# A nanobody against a small CPxCG-related zinc finger protein

A tryptophan on a short strand is the landmark of this site on the target, a small CPxCG-related zinc finger protein from Actinomycetes. Around it lie a second tryptophan, histidines, acidic residues and loops that offer backbone hydrogen bonds. The binder was a 121-residue nanobody. Every structure and every conclusion about binding here was computed, not measured.

Target: MGEDWRLTGQEASLVGRPLRLARWVPYRPGWDHDHCEFCWAEISDDETSHADFSEAWVTADDNRTWVCPACFDDFRGRFGWTIVT

Starting nanobody: QVQLVESGGGLVQAGGSLRLSCAASGFTFSRSPMRWYRQAPGKEREWVAAIRWDGDGTYYADSVKGRFTISRDNAKNTVYLQMNSLKPEDTAVYYCNVELFVNKYTRVDYWGQGTQVTVSA

The two are predicted to dock like this:
Amino acid sequence: MGEDWRLTGQEASLVGRPLRLARWVPYRPGWDHDHCEFCWAEISDDETSHADFSEAWVTADDNRTWVCPACFDDFRGRFGWTIVT
Amino acid sequence: QVQLVESGGGLVQAGGSLRLSCAASGFTFSRSPMRWYRQAPGKEREWVAAIRWDGDGTYYADSVKGRFTISRDNAKNTVYLQMNSLKPEDTAVYYCNVELFVNKYTRVDYWGQGTQVTVSA
């Protein structure tokens, strides 16, 4: 098994973090997309036509780090994320 | 409809260099991360390098760090792999790869046909 290209050292910042499932909204005016921390899929509203996802997991404590649904499923066991509703 | 076509492989002596190219079509290249993989005979395909959609982030497997450089030209829909200080253990078929979402929960890997790199002692 080779290295997983999506893993670039995130363990220090993401292990054990609370995540919530959220519809994407701009962080501030003029902010038009975010990317999955692992696979870099585009997360934005559906109206951009470029979004891979319009709903994804975000760190619930600061709303700064996004994880797409596919990478959430792949990595939740490794990272031990808690789910916030 | 997704097409990835690798070129630039060949036979080279150890210590030499090659530059691989991958011409891409059928998807929005400028918004897609791109990757190189390789597969040696009798081994599993292994990841080599990845590059962010805009070119500002590059990542490498430990076995190639410092020797290989991934780059892209979004105007030409092309991703490159510059391979320097080549070793016999770099001998493999090199594949260009993109992973695309075909719906919210399904991603599909697309691969080129590959280009052979052979490094002689």

Residues are numbered sequentially along each chain, without an antibody numbering scheme. Each mutant was made from, and compared with, the best design up to that point, called the template.

## The strand around Trp40 and its flanks

The first edit, P33L, replaced a CDR1 proline that rested against the target's Trp40. The prediction flagged a loss of affinity. No reliable complex emerged, suggesting that the space beside the indole ring suited compact proline better than a larger, branched side chain.

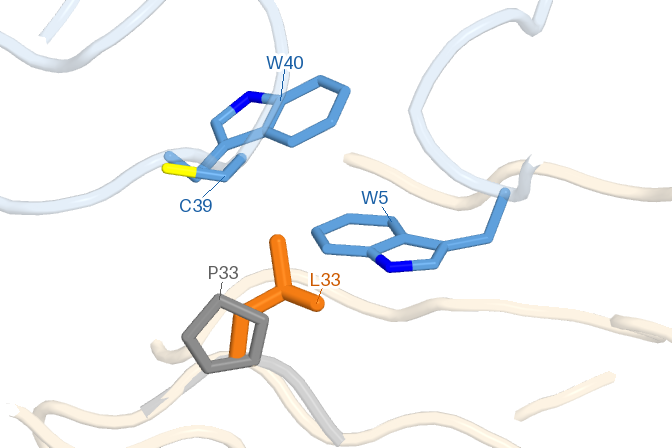
P33L beside the target's Trp5, Cys39 and Trp40, with the old side chain gray, the new one orange and target residues blue. Each close-up shows one of several predicted models, with close polar atoms joined by dashes; the text counts only contacts that most of the models share.

In CDR3, K104L changed a lysine that only grazed the target's Phe53 and Ser54. The modelled interface was about as strong as before. Leucine settled against Phe53, but this hydrophobic contact brought no evident advantage, and the template kept its lysine.

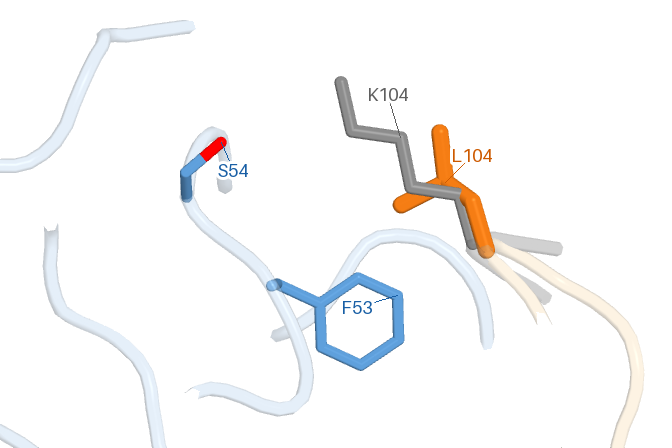
K104L with the target's Phe53 and Ser54.

W53K removed a CDR2 tryptophan that lay against the target's His35 and Trp40. Predicted recognition was poorer than in the template. The mutant could not be placed with confidence, so either the missing ring or the added charge might have been responsible.

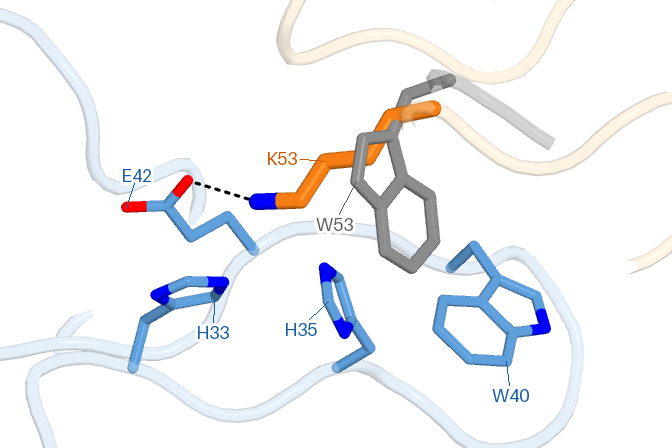
W53K with the target's His33, His35, Trp40 and Glu42.

The binder's Arg31, in CDR1, formed a salt bridge with the target's Glu42 and both hydrogen-bonded to and leaned on His50. Introducing R31Y impaired predicted binding and left the docking uncertain. Tyrosine can stack and donate a hydrogen bond, but it offers glutamate no opposite charge, which probably mattered here.

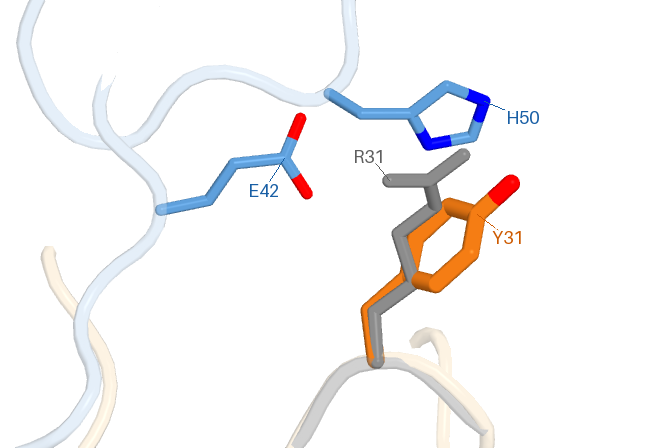
R31Y laid onto the template's pose, with the target's Glu42 and His50.

I51L exchanged a CDR2 isoleucine, scarcely in contact with the target's Trp40, for its isomer. Even this conservative edit lowered the expected affinity. There was no dependable pose, and the original contacts did not explain the loss. Isoleucine may have helped to support the loop from within.

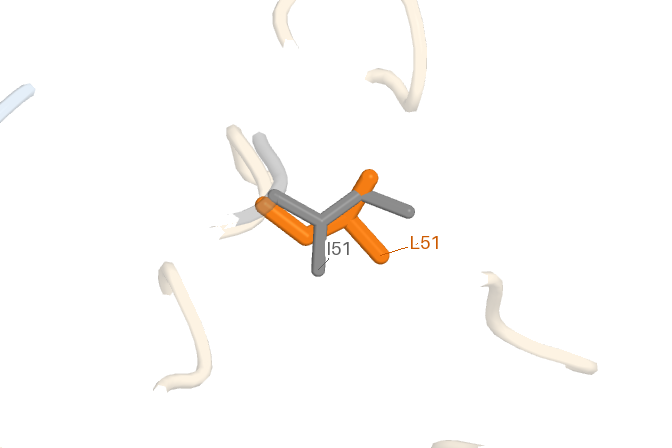
I51L, with no target residue close enough to be drawn.

Next came R52D, at a CDR2 arginine that lay against the target's Trp40. The model indicated a weaker interface and found no convincing arrangement. Arginine's flat, positive end suits an aromatic ring, whereas short, negative aspartate was probably a poor partner for both the ring and this acidic target.

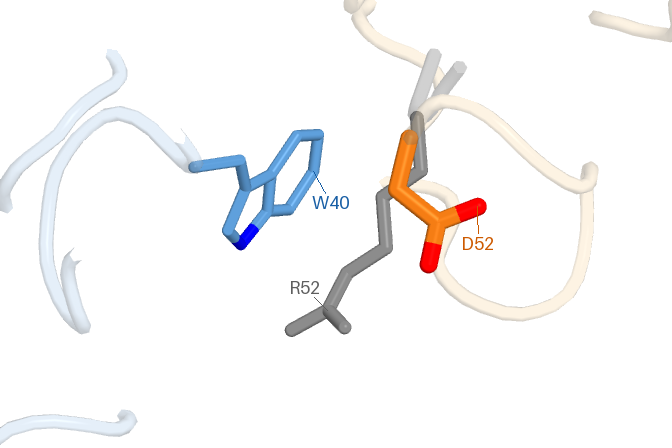
R52D with the target's Trp40.

R31Q returned to the arginine paired with the target's Glu42 and His50. Recognition was predicted to fall below the template's, again without a trustworthy complex. Glutamine retains hydrogen bonding but is neutral, like tyrosine, so both results pointed to the value of the salt bridge.

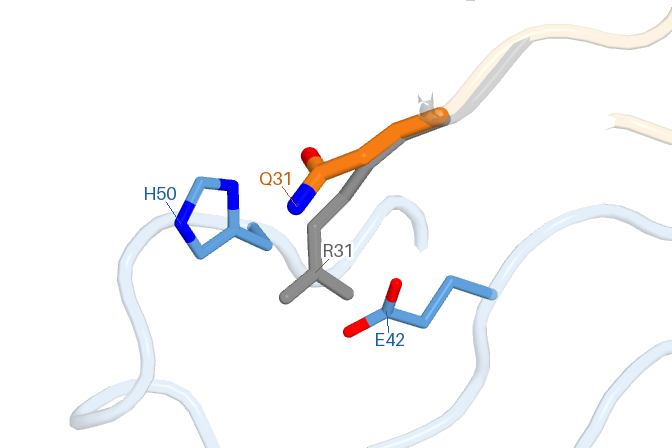
R31Q laid onto the template's pose, with the target's Glu42 and His50.

P33M put a flexible methionine in place of the proline against the target's Trp40. It impaired computed binding, and the pose was unresolved. Since leucine had fared similarly, the position appeared to need either a small side chain or proline's restraint on the backbone.

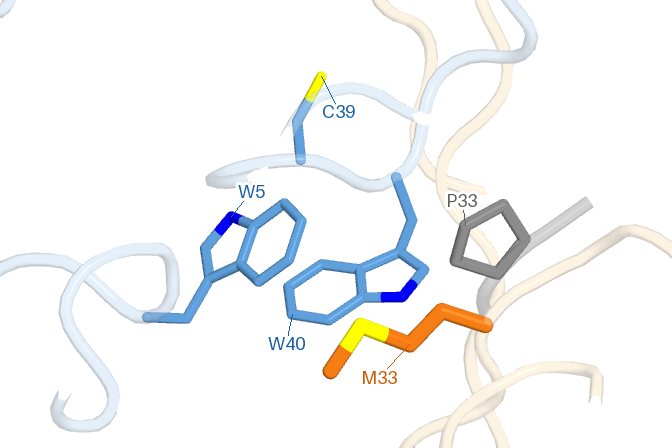
P33M with the target's Trp5, Cys39 and Trp40.

F101N altered the CDR3 phenylalanine that nestled among the target's Cys39, Ala41, Asp52 and Phe53. The prediction was a drop in affinity. No binding mode was well supported, plausibly because small, polar asparagine could not cover this largely nonpolar patch. The starting design remained the template.

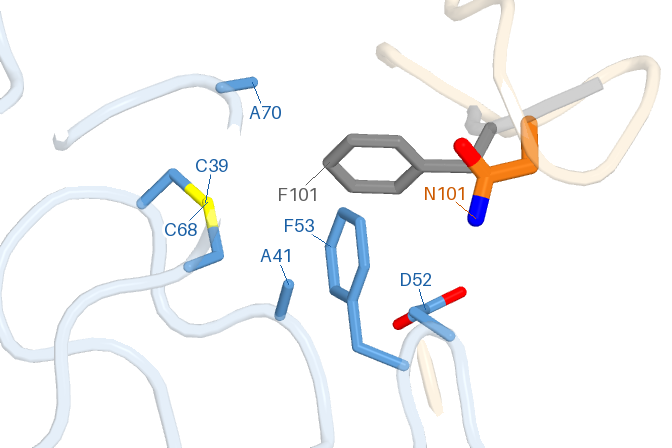
F101N laid onto the template's pose, with the target's Cys39, Ala41, Asp52, Phe53, Cys68 and Ala70.

## The loops at Trp5 and Glu37

Y59R replaced a CDR2 tyrosine that contacted the target's Thr8 and Trp40. The modelled interface became far stronger, and this mutant became the template. Arginine hydrogen-bonded to the backbone of the target's Trp5, Glu37 and Phe38 while lying against Trp5 and Trp40. The binder's Ala50 also gained contact with Trp5.

A guanidinium group can donate hydrogen bonds to several carbonyl oxygens at once, which a tyrosine hydroxyl cannot. The likely benefit came from gripping two separate target loops with one side chain while still covering the tryptophans.

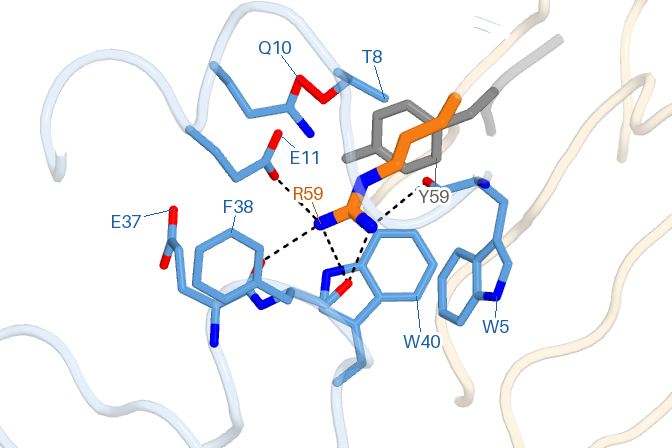
Y59R with the target's Trp5, Thr8, Glu37, Phe38 and Trp40.

## The helix at Asp74

In this template, Arg107 of CDR3 made a salt bridge with the target's Asp74 but also sat near the like-charged Arg6. The R107K mutant was predicted to recognize the target about equally well. Lysine lost the bridge and remained near Arg6, implying that this ion pair contributed little. Arginine was retained.

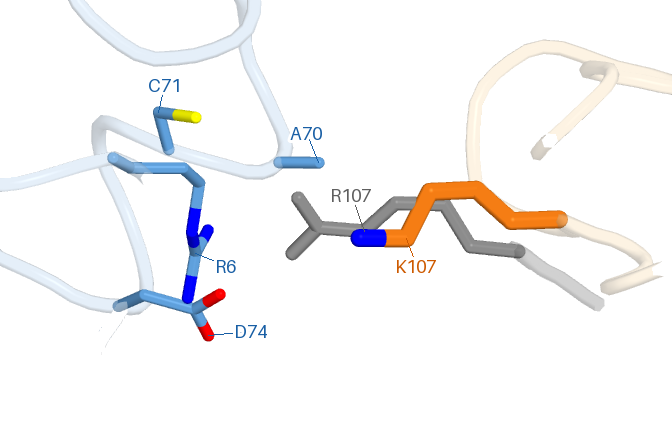
R107K with the target's Arg6, Ala70, Cys71 and Asp74.

## CDR2 across His35 and the tryptophans

W53S shrank the binder's tryptophan that lay on the target's His35 and Trp40. This edit improved predicted binding and was carried forward alongside Y59R. Serine hardly reached His35, but the binder's Arg52 now pressed against that histidine, and its Tyr105 gained contact with the target's Pro69. Removing bulk may have let neighbouring residues seat better. Lysine, tried earlier on the starting design, would have freed less room and added a charge.

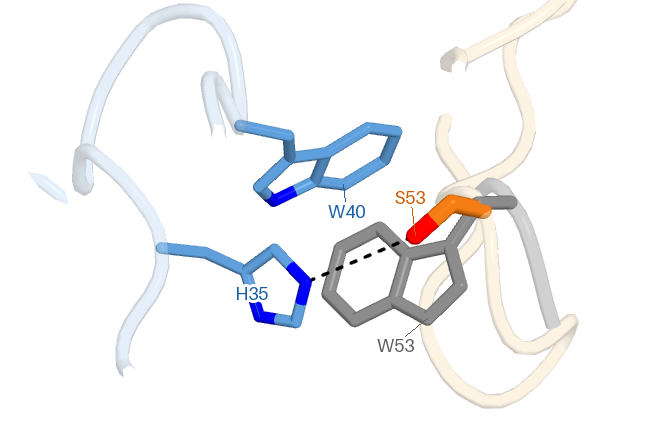
W53S with the target's His35 and Trp40.

R59Y restored the original tyrosine in place of the arginine that bonded to the target's Trp5, Glu37 and Phe38 backbone and touched Trp5, Thr8 and Trp40. The calculation flagged a large loss of affinity. Tyrosine kept only the Thr8 contact. The binder's Arg52 also left His35, although its Arg107 picked up the target's Ala70. The reversal supported the importance of arginine's hydrogen bonds, even with serine at position 53.

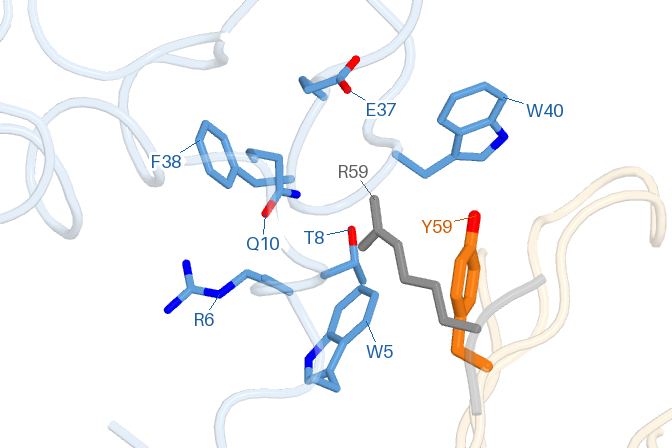
R59Y with the target's Trp5, Thr8, Glu37, Phe38 and Trp40.

S53K lengthened the binder's serine, which merely brushed the target's His35. According to the model, the interface weakened. Lysine did lie against His35, so more contact did not mean a better prediction. It had now done poorly in two templates, and serine had beaten tryptophan, suggesting that this spot preferred a small, neutral residue.

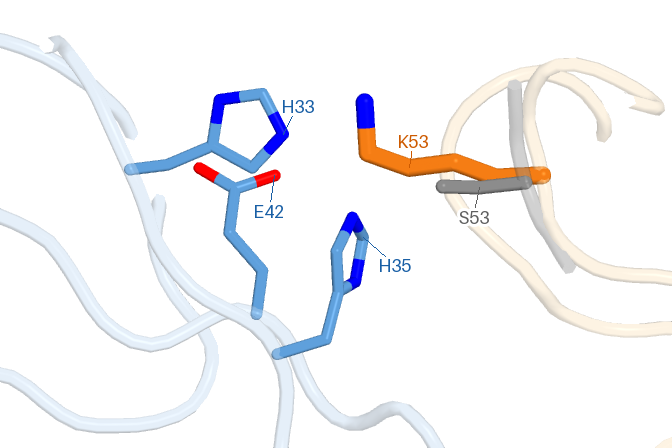
S53K with the target's His33, His35 and Glu42.

A50M enlarged the CDR2 alanine that touched the target's Trp5. Predicted recognition was far poorer than in the template. Methionine reached both Trp5 and Trp40, but the binder's Arg59 lost its packing against Trp5 and its hydrogen bond to that residue's backbone. The larger side chain apparently crowded out a more valuable interaction.

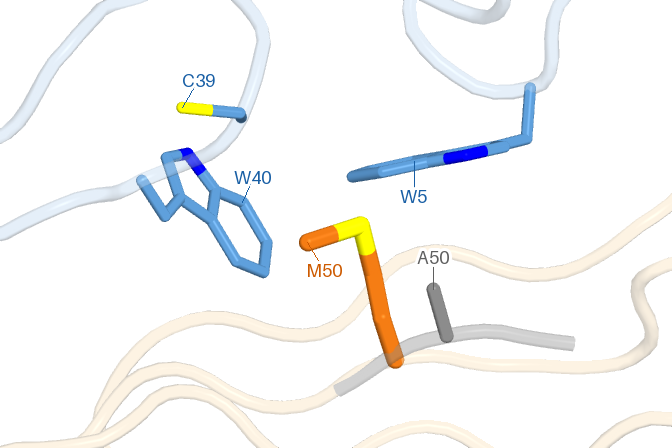
A50M with the target's Trp5, Cys39 and Trp40.

## The helix at Pro69 and the rim of the site

Y105P changed the CDR3 tyrosine lying along the target's Pro69, Ala70 and Asp73. It had little effect on computed binding and was not adopted. Proline touched Phe53 and Ala70. New hydrogen bonds ran from the binder's Arg31 to the backbone of the target's Ser49, and from its Lys104 to the backbone of Ala51 and Asp52. These may simply have offset the lost tyrosine contacts.

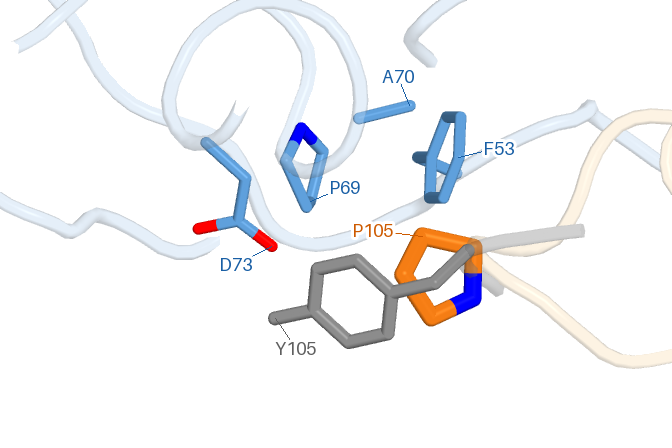
Y105P with the target's Phe53, Pro69, Ala70 and Asp73.

## Back to the Trp5 and Glu37 loops

R59D reversed the charge of the binder's arginine that linked the target's Trp5, Glu37 and Phe38 backbone. The expected affinity fell sharply, and no credible pose remained. Aspartate is short and cannot donate hydrogen bonds in its charged form, so it would probably have repelled the carbonyl oxygens that arginine had engaged.

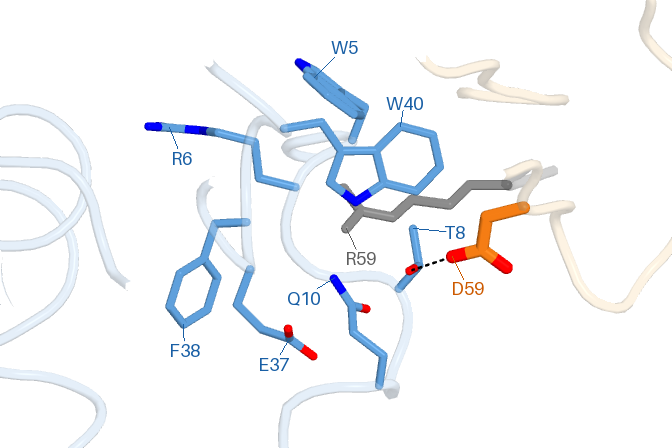
R59D with the target's Trp5, Thr8, Glu37, Phe38 and Trp40.

## The edges at Pro69 and His35

Y105H placed a smaller ring where the binder's tyrosine met the target's Pro69, Ala70 and Asp73. The modelled interface kept about the same strength. Histidine made no consistent contact with the target, which, together with the proline result, suggested that the tyrosine was dispensable. The template was unchanged.

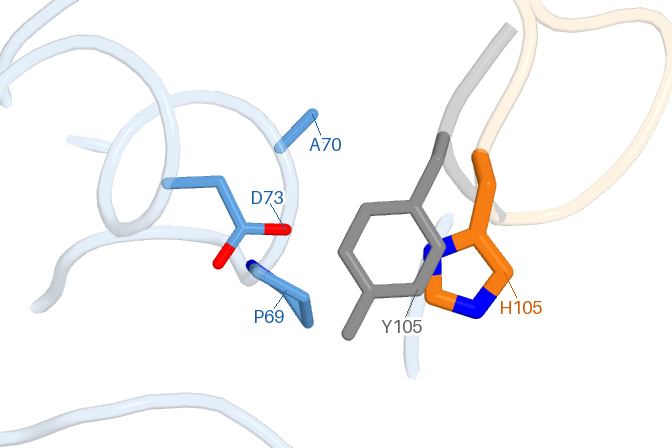
Y105H with the target's Pro69, Ala70 and Asp73.

D54E extended a CDR2 aspartate that only skimmed the target's His35. Predicted recognition roughly equalled the template's, and the edit was not kept. Glutamate hydrogen-bonded to the target's His33 and His35 and rested on the latter. At an exposed edge, such bonds may do little more than replace bonds to water.

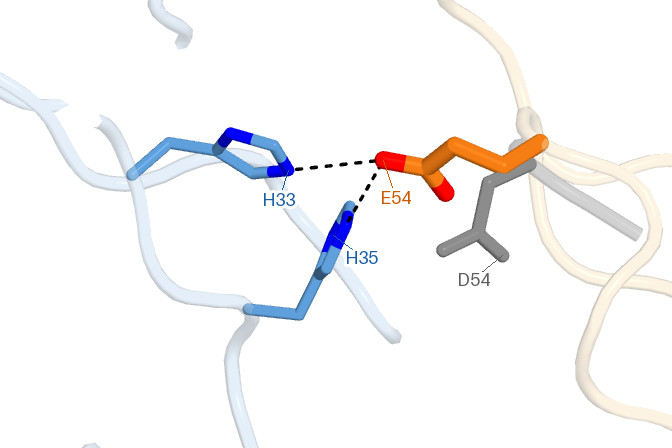
D54E with the target's His33 and His35.

## The resulting design

The best design overall carried W53S+Y59R. Its predicted binding was far better than that of the starting nanobody, and its interface was modelled with confidence.

Final nanobody: QVQLVESGGGLVQAGGSLRLSCAASGFTFSRSPMRWYRQAPGKEREWVAAIRSDGDGTRYADSVKGRFTISRDNAKNTVYLQMNSLKPEDTAVYYCNVELFVNKYTRVDYWGQGTQVTVSA

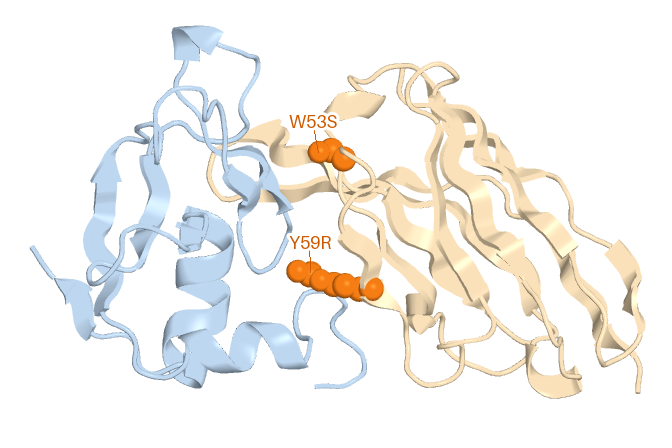
The whole final complex, with the target pale blue, the binder pale orange and the side chains that differ from the start as orange spheres.

## What the target wants from a binder

The predictions favored, above all, arginine at binder position 59, long enough to lie against the target's Trp5 and Trp40 and able to donate hydrogen bonds to the backbone of two loops. They also favored proline at 33 and arginine at 52 against Trp40, a positive arginine at 31 facing Glu42, and a hydrophobic phenylalanine at 101 on the patch around Ala41 and Phe53. Isoleucine was preferred to leucine at 51, for reasons that remained unclear.

Small side chains were favored beside these anchors, with alanine at 50 and serine at 53. The changes to avoid, as modelled, were added bulk at 33 or 50, lysine at 53, a neutral residue at 31, a small polar one at 101, tyrosine at 59, and aspartate at 52 or 59. Binder positions 54, 104, 105 and 107 tolerated the edits tried, but new contacts there brought no predicted gain.